# A nanobody on the helix and strand of a response regulator

The surface this nanobody covers is made of a helix, a neighbouring strand and the loop between them. It is rich in acidic side chains, with a phenylalanine and a few small residues on the helix. The target is a response regulator from Bacillaceae, possibly just one domain of it.

Target sequence: MKRILIIDDEPSICASLEFALEDEYEVESTTDPDQGVQLIKESHYHLCLLDLKIGNRDGLDVLQEIKQEKPGMIVIMITPTARLNRQ

Starting nanobody: QVQLVESGGGLVQAGGSLRLSCAASGITFSEYSMAWYRQDPGKQRALVARISRSGFAIYDDSVKGRFTISRDNAKNTVHLQMNSLKPEDTAVYYCNARRRRLGLDYWGQGTQVTVSS

This is the structural model for those sequences.
């Protein structure tokens, strides 16, 4: 297994994570949570990195959709605020 | 066999624009990240811009806001739109295709960009 999906509405974060992980994983990303859920339906991913806030959508709602489609999917929630303003 | 062919280089006055193109064959293009590198005489190749398989880009700080990398998976091409060119942008520009997990890394032959003051 070696495929990761990133769902985050910030293109720069998608790029940064995709390039940081591509040495060891096949990585794909999207800024659109509906596209993200569709990709999970259509493909096999070992892991999904999911932003807690994706535009106007709550990342926990997206997580619920993912678990409805693939209950055994491993999803790691990420938060951009903790990474940017740690003081 | 894998082939990356650059085009669109040339001589342009400062402030002008060029559009570099790279046509790829012999790979499943959508599975590769694509990039443009530059090489100055006596130096190692340096990243100018890279676009991920998913279409998200990173740029060297010196070109942000002036250059745009894009890809067309239907035509197996990657492009670099170079605006507001400066004499410092003068270099040989190389197309790169990379699939790092598999250790695959391919290069074009390069295209000269020369920016006159």
């Amino acid at each position: 297994m070696k495929r990761i999906l990133i769902i985050d509405d910030e293109p720069s974060i998608c790029a940064s994570l995709e390039f940081a992980l591509e040495d060891e994983y096949e990585v794909e990303s999207t800024t659109d949570p509906d596209q993200g859920v569709q990709l999970i339906k259509e493909s096999h991913y070992h892991l999904c990195l999911l932003d807690l806030k994706i535009g106007n959508r709550d990342g926990l709602d997206v997580l619920q959709e993912i678990k409805q489609e693939k209950p055994g999917m491993i999803v790691i929630m990420i938060t951009p605020t903790a990474r940017l303003n740690r003081q | 066999q894998v082939q990356l062919v650059e085009s669109g280089g040339g001589l342009v006055q400062a402030g002008g624009s060029l559009r570099l193109s790279c046509a790829a064959s012999g790979i499943t293009f959508s599975e590769y990240s694509m990039a443009w590198y530059r090489q100055d005489p006596g130096k190692q190749r340096a990243l100018v811009a890279r676009i991920s398989r998913s279409g998200f880009a990173i740029y060297d700080d010196s070109v942000k806001g002036r250059f745009t990398i894009s890809r067309d998976n239907a035509k197996n091409t990657v492009h670099l739109q170079m605006n507001s060119l400066k004499p410092e942008d003068t270099a040989v520009y190389y197309c790169n295709a990379r699939r790092r997990r598999l250790g695959l890394d391919y290069w074009g032959q390069g295209t000269q960009v020369t920016v006159s003051s």

Residues are numbered sequentially along each chain, without an antibody numbering scheme. Every structure here is a computed model, and every binding outcome is a prediction drawn from such models.

At the start, the binder's CDR2 lies across the target's helix, around Glu18 and Phe19, and reaches the strand at Glu26 to Thr30. CDR3 meets the stretch from Glu22 to Glu26. Each round changes the binder and is compared with the running best, which is initially the starting design.

## CDR2 and the flanking loops

Problem: What happens with R53S/A57R in CDR2 together with R100Y in CDR3?

Solution: The modelled interaction gets much weaker, and the starting design stays. The binder's Arg53 forms salt bridges with the target's Glu26 and Glu28, its Arg100 pairs with Asp23, and its Ala57 only grazes Ala15. The variant cannot be placed reliably on the target. Removing positive charges that face an acidic surface is a plausible cause, but the three changes cannot be judged separately.

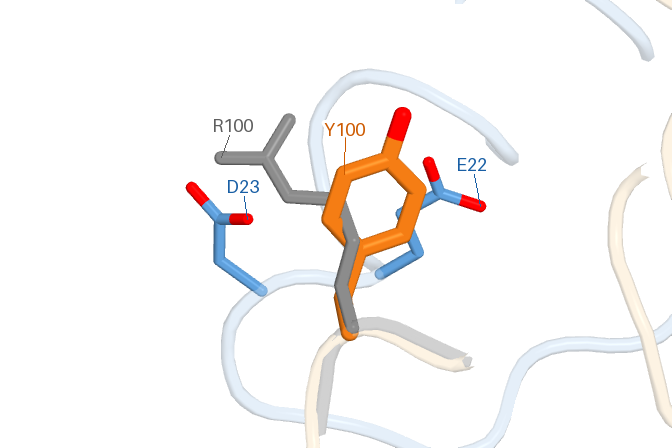
R100Y near the target's Glu22 and Asp23, with the variant laid onto the earlier pose; in the close-ups the old side chain is gray, the new one orange and target residues blue. These views use one predicted model apiece and draw its polar contacts as dashes; the text follows the consensus of the predictions, so the two can differ.

Problem: How does the design respond to I51M in CDR2?

Solution: The change is predicted to be harmless, with no real gain, and is not kept. Isoleucine and methionine both merely brush the target's Phe19, so one hydrophobic side chain seems able to stand in for the other.

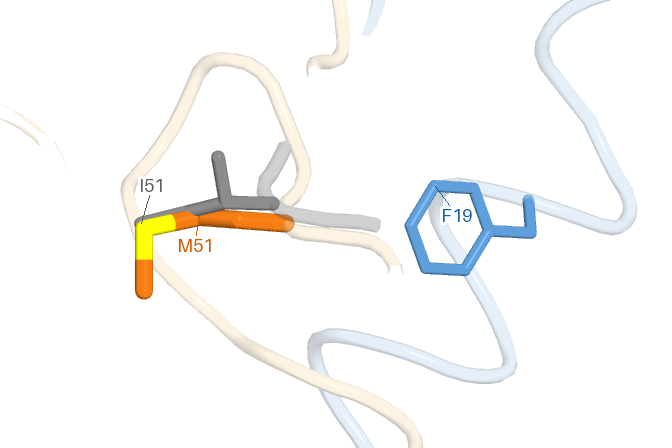
I51M beside the target's Phe19.

Problem: What does Y32N, in CDR1, do?

Solution: Predicted affinity is higher, and this becomes the running best. Neither tyrosine nor asparagine holds a steady contact with the target, so the effect is probably indirect. Next door, the binder's Ser33 now rests against Phe19 and hydrogen-bonds to Glu22, while its Arg98 gains a salt bridge with Asp23. In exchange, the binder's Arg99 loses its salt bridge to Glu26, Arg100 its bridge to Asp23, and Arg101 its backbone hydrogen bond to Glu22. The smaller residue may let the loops settle differently.

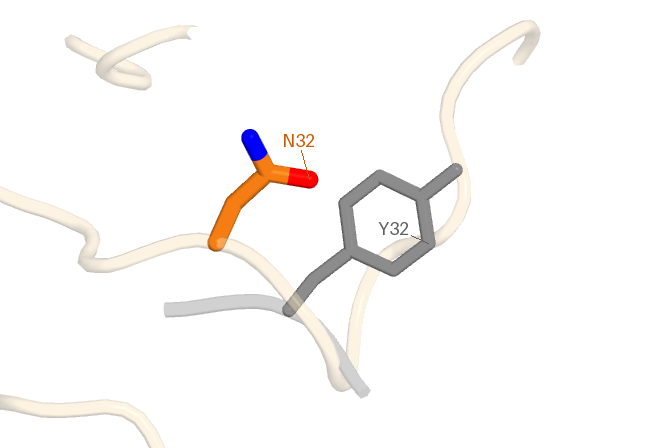
Y32N, with no target residue close enough to be drawn.

Problem: What follows from R53P alone, in CDR2?

Solution: The variant is expected to be a weaker binder and is dropped. In the running best, the binder's Arg53 pairs with the target's Glu26; with proline, the model finds no dependable binding position. Proline has no charge to offer the acidic strand and also restricts the backbone, and either could matter.

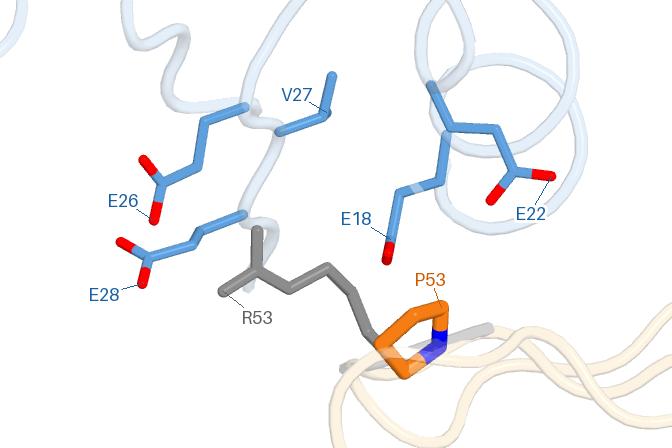
R53P with the target's Glu18, Glu22, Glu26, Val27 and Glu28.

## The two ends of the interface

Problem: How does F56H in CDR2 fare alongside R100Y/L102G in CDR3?

Solution: The set is predicted to be helpful, and all three changes carry forward. The binder's His56 keeps the phenylalanine's contacts with Pro11, Cys14, Ala15, Ser29 and Thr31, gives up Thr30, and adds a hydrogen bond to Ser29. A polar ring plausibly suits a patch that mixes small nonpolar and hydroxyl side chains.

At the other end, the binder's Tyr100 lies against Glu22 and Glu26, where arginine touched Met1 and Glu22. Position 102 has no steady contact before or after. The binder's Arg101 regains its backbone bond to Glu22 and touches Tyr25, while its Ser54 gains contact with Ser29 but loses a backbone bond to Glu18. No one change can take the credit, though tyrosine at 100, also present in the first round, is evidently acceptable in this setting.

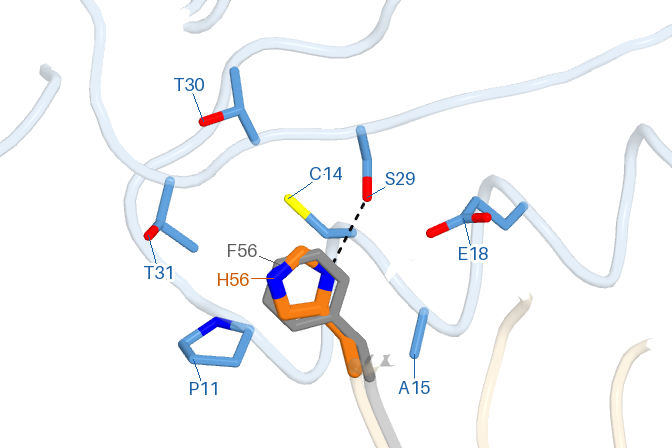
F56H among the target's Pro11, Cys14, Ala15, Glu18, Ser29, Thr30 and Thr31.

Problem: What is the effect of E31D in CDR1 with R101S in CDR3?

Solution: The modelled interaction gets stronger, giving a new running best. Position 31 makes no lasting target contact with either acid. The binder's Ser101 gives up the arginine's contacts with Glu24 and Tyr25, but still touches Met1 and keeps the backbone hydrogen bond to Glu22, which needs no long side chain. Elsewhere, the binder's Arg50 gains a salt bridge with Glu22. That may explain the gain, though we cannot tell which change brings it about.

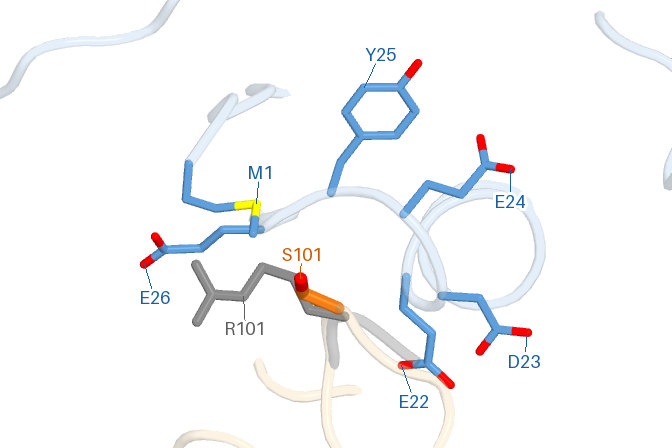
R101S with the target's Met1 and Glu22 through Glu26.

## Facing the helix and the strand

Problem: What comes of R50M in CDR2?

Solution: Predicted affinity is far lower, and the running best stands. The binder's Arg50 both leans on Phe19 and pairs with Glu22, and the methionine variant has no reliable placement. Methionine is long and could plausibly cover an aromatic ring, but it cannot form a salt bridge, which suggests that the charge matters.

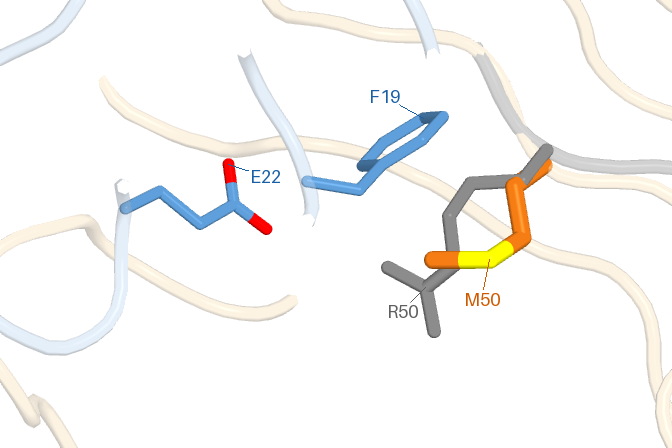
R50M near the target's Phe19 and Glu22.

Problem: What about R53E/S54D, both in CDR2?

Solution: The pair is predicted to be very harmful and is discarded. In the running best, the binder's Arg53 bridges to Glu26 and Glu28 and hydrogen-bonds to the backbone of Val27. Its Ser54 hydrogen-bonds to Glu18 through both side chain and backbone, and also to the backbone of Ser29. The model cannot settle on a complex for the variant, probably because the new acids would face the target's glutamates and be repelled.

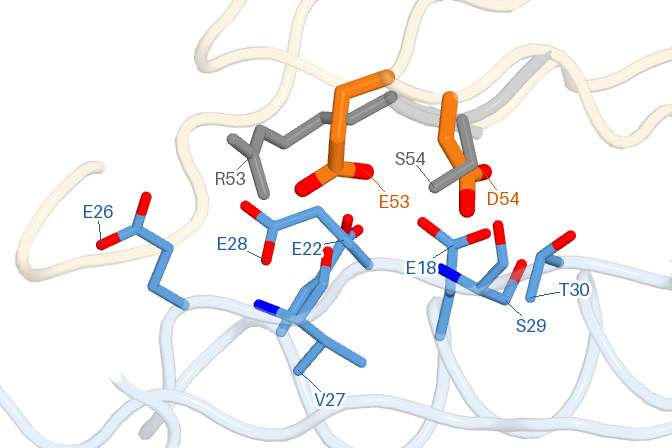
R53E/S54D laid onto the earlier pose, near the target's Glu18, Glu22 and Glu26 through Thr30.

Problem: Where does S33R/R53N/Y100F, with one change in each CDR, leave the design?

Solution: A much weaker binder is expected, so nothing is kept. The variant's position on the target is uncertain. Arginine may be too large for the binder's position 33, where serine fits against Phe19 and Glu22. Asparagine at 53 cannot reproduce the salt bridges to the strand, and phenylalanine at 100 lacks the tyrosine's hydroxyl near Glu22 and Glu26. Any of these could contribute.

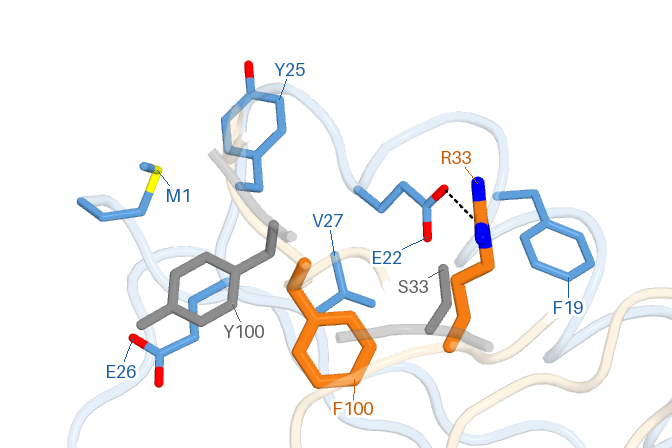
S33R and Y100F with the target's Met1, Phe19, Glu22, Tyr25, Glu26 and Val27.

Problem: What results from S54M in CDR2 plus G103K in CDR3?

Solution: The modelled interaction weakens sharply, and the pair is rejected. The binder's Met54 touches Glu18 and Glu28 but makes none of the serine's hydrogen bonds. Its Lys103 finds no steady partner, whereas glycine just reached Asp23. The binder's His56 picks up a hydrogen bond to Glu18, but Arg50 and Arg53 lose their salt bridges to Glu22, Glu26 and Glu28. A bulky residue at 54 may push the loop out of register, though the lysine's share is unknown.

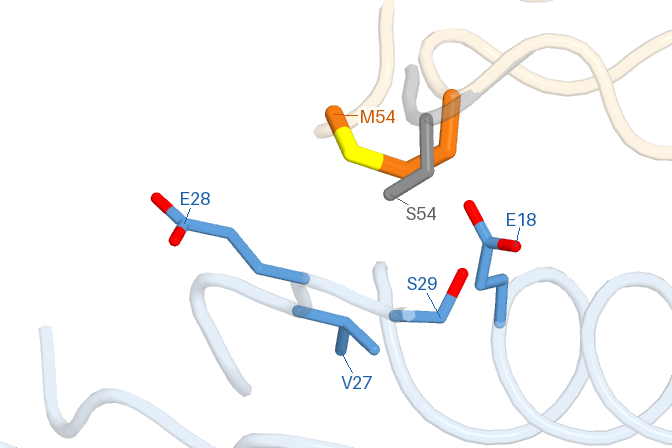
S54M with the target's Glu18, Val27, Glu28 and Ser29.

Problem: How do R50A/S52G in CDR2 and R99K in CDR3 work out together?

Solution: Predicted affinity falls a long way, and the running best is unchanged. No trustworthy complex emerges. Alanine cannot replace the reach of the binder's Arg50 to Phe19 and Glu22, and glycine removes the side chain of Ser52, which touches Phe19 and hydrogen-bonds to Glu18. The binder's Arg99 only skims Glu22. Losing hold of the helix is a likely explanation, consistent with R50M.

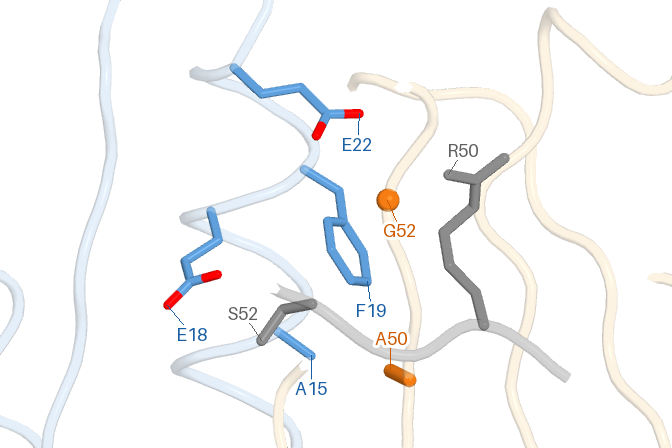
R50A/S52G with the target's Ala15, Glu18, Phe19 and Glu22.

## CDR3 and its partners across the interface

Problem: What does R99L do by itself in CDR3?

Solution: It is predicted to be strongly harmful and is set aside. The binder's Arg99 has only a glancing contact with Glu22, and leucine has no steady one, so direct contacts do not explain a loss this large. Elsewhere, the binder's Arg50 loses its salt bridge to Glu22 and its Ser101 leaves Met1. Arg99 may support the loop's shape or contribute useful positive charge from a distance.

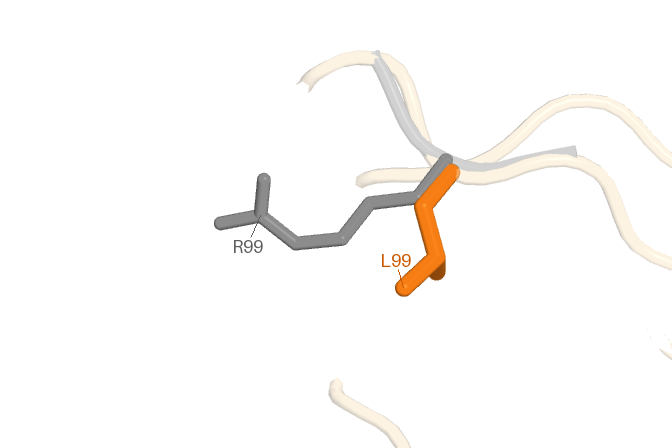
R99L, with no target residue near enough to be shown.

Problem: What happens when S52R/S54R in CDR2 joins S101G in CDR3?

Solution: This variant is expected to bind much more weakly and is not adopted. The model gives it no clear placement. Arginines might seem suited to an acidic target, but the binder's Ser52 and Ser54 hydrogen-bond to Glu18 at close range, where long side chains may not fit. Glycine at 101 could in principle keep the backbone bond to Glu22, though it may loosen the loop beside Met1.

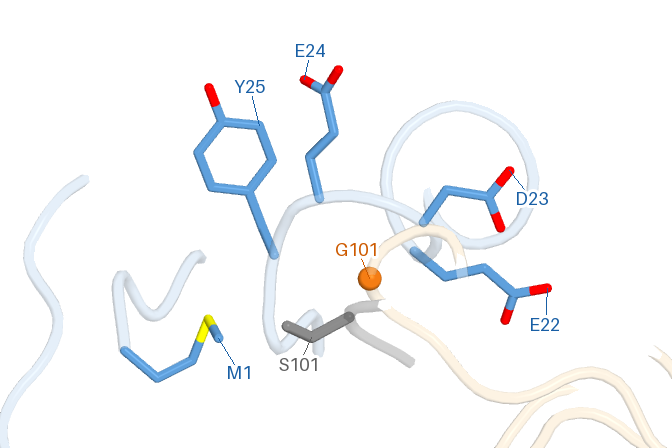
S101G laid onto the earlier pose, with the target's Met1 and Glu22 through Tyr25.

Problem: How does CDR3 take R98K/Y100L/G102Y?

Solution: The modelled interaction is far weaker, and the running best holds. The variant lacks a dependable binding position. The binder's Arg98 pairs with Asp23, and lysine keeps the charge but has a shorter reach. Leucine removes the ring that Tyr100 lays against Glu22 and Glu26. The binder's Gly102 by now shares a backbone hydrogen bond with Asp23, which a bulky tyrosine might disturb. The individual costs are unresolved.

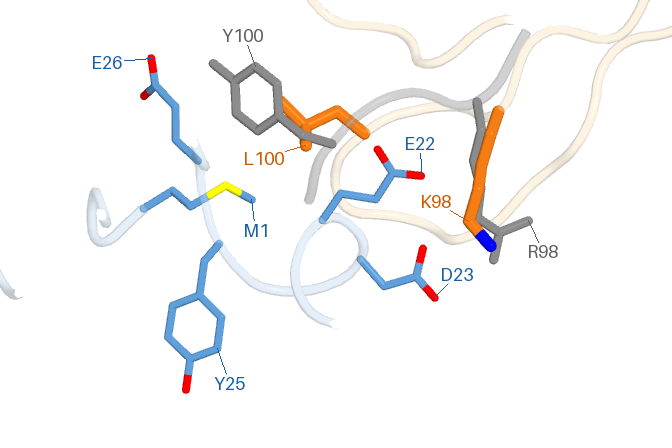
R98K and Y100L with the target's Met1, Glu22, Asp23, Tyr25 and Glu26.

Problem: What is the outcome of R53Y/S54T in CDR2 with S101R in CDR3?

Solution: Predicted affinity is much lower, so these changes are left behind. The complex cannot be modelled with confidence. At the binder's position 53, tyrosine cannot form salt bridges with Glu26 and Glu28, and threonine at 54 adds a methyl group where serine sits close to Glu18 and Ser29. Arginine at 101 made the backbone bond to Glu22 in earlier designs, so suspicion falls more on CDR2, without proof.

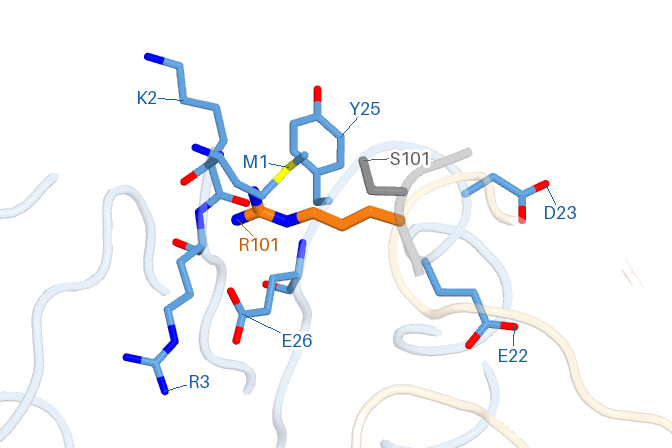
S101R laid onto the earlier pose, near the target's Met1, Lys2, Arg3, Glu22, Asp23, Tyr25 and Glu26.

Problem: And what of I51T in CDR2 with R98P/S101N in CDR3?

Solution: The combination is predicted to be highly harmful and is not retained. Its placement on the target is unresolved. Proline at the binder's position 98 removes the charge that pairs with Asp23 and may bend CDR3. Threonine makes position 51, on the fringe of Phe19, more polar, and asparagine enlarges position 101 beside Met1 and Glu22. The proline is a reasonable suspect, but it is not tested alone.

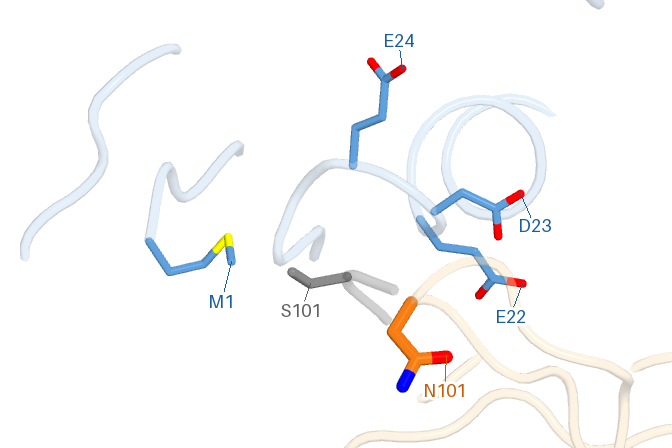
S101N laid onto the earlier pose, with the target's Met1, Glu22, Asp23 and Glu24.

## The whole interface

The overall best is the design from round six, carrying E31D/Y32N/F56H/R100Y/R101S/L102G. It is expected to be a far stronger binder than the start, although its modelled interface is only moderately certain.

Final nanobody: QVQLVESGGGLVQAGGSLRLSCAASGITFSDNSMAWYRQDPGKQRALVARISRSGHAIYDDSVKGRFTISRDNAKNTVHLQMNSLKPEDTAVYYCNARRYSGGLDYWGQGTQVTVSS

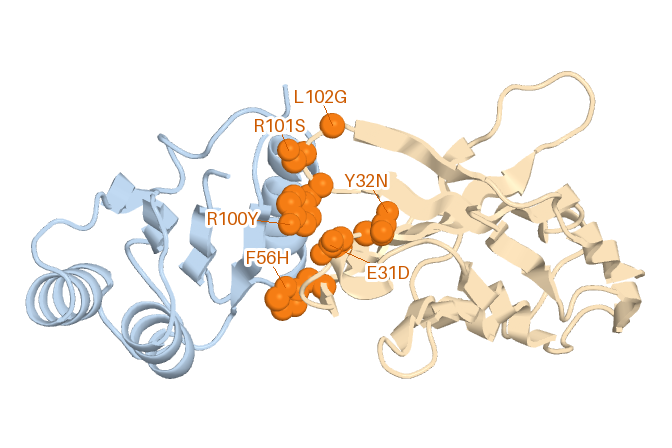
The final complex, with the target pale blue, the binder pale orange and side chains that differ from the start as orange spheres.

The predictions favor a binder that meets this target's acids with well-placed arginines: Arg50 for Glu22, Arg53 for Glu26 and Glu28, and Arg98 for Asp23. Single changes support the importance of positions 50 and 53, and also of Arg99, which makes little direct contact. Close to the helix, the models favor small hydroxyl side chains, with the binder's Ser52 and Ser54 at Glu18 and its Ser33 at Glu22. The target's Phe19 is covered by the binder's Ser33, Arg50, Ser52 and Ile58.

At the edges, the favored design has rings at binder positions 56 and 100, and small residues at 101 and 102 whose backbones bond to Glu22 and Asp23, although these arrived in groups. Asparagine is preferred to tyrosine at 32, apparently indirectly. The predictions argue against removing the arginines at 50, 53, 98 and 99, placing acids opposite the target's glutamates, or crowding the serine positions with large side chains, even positively charged ones.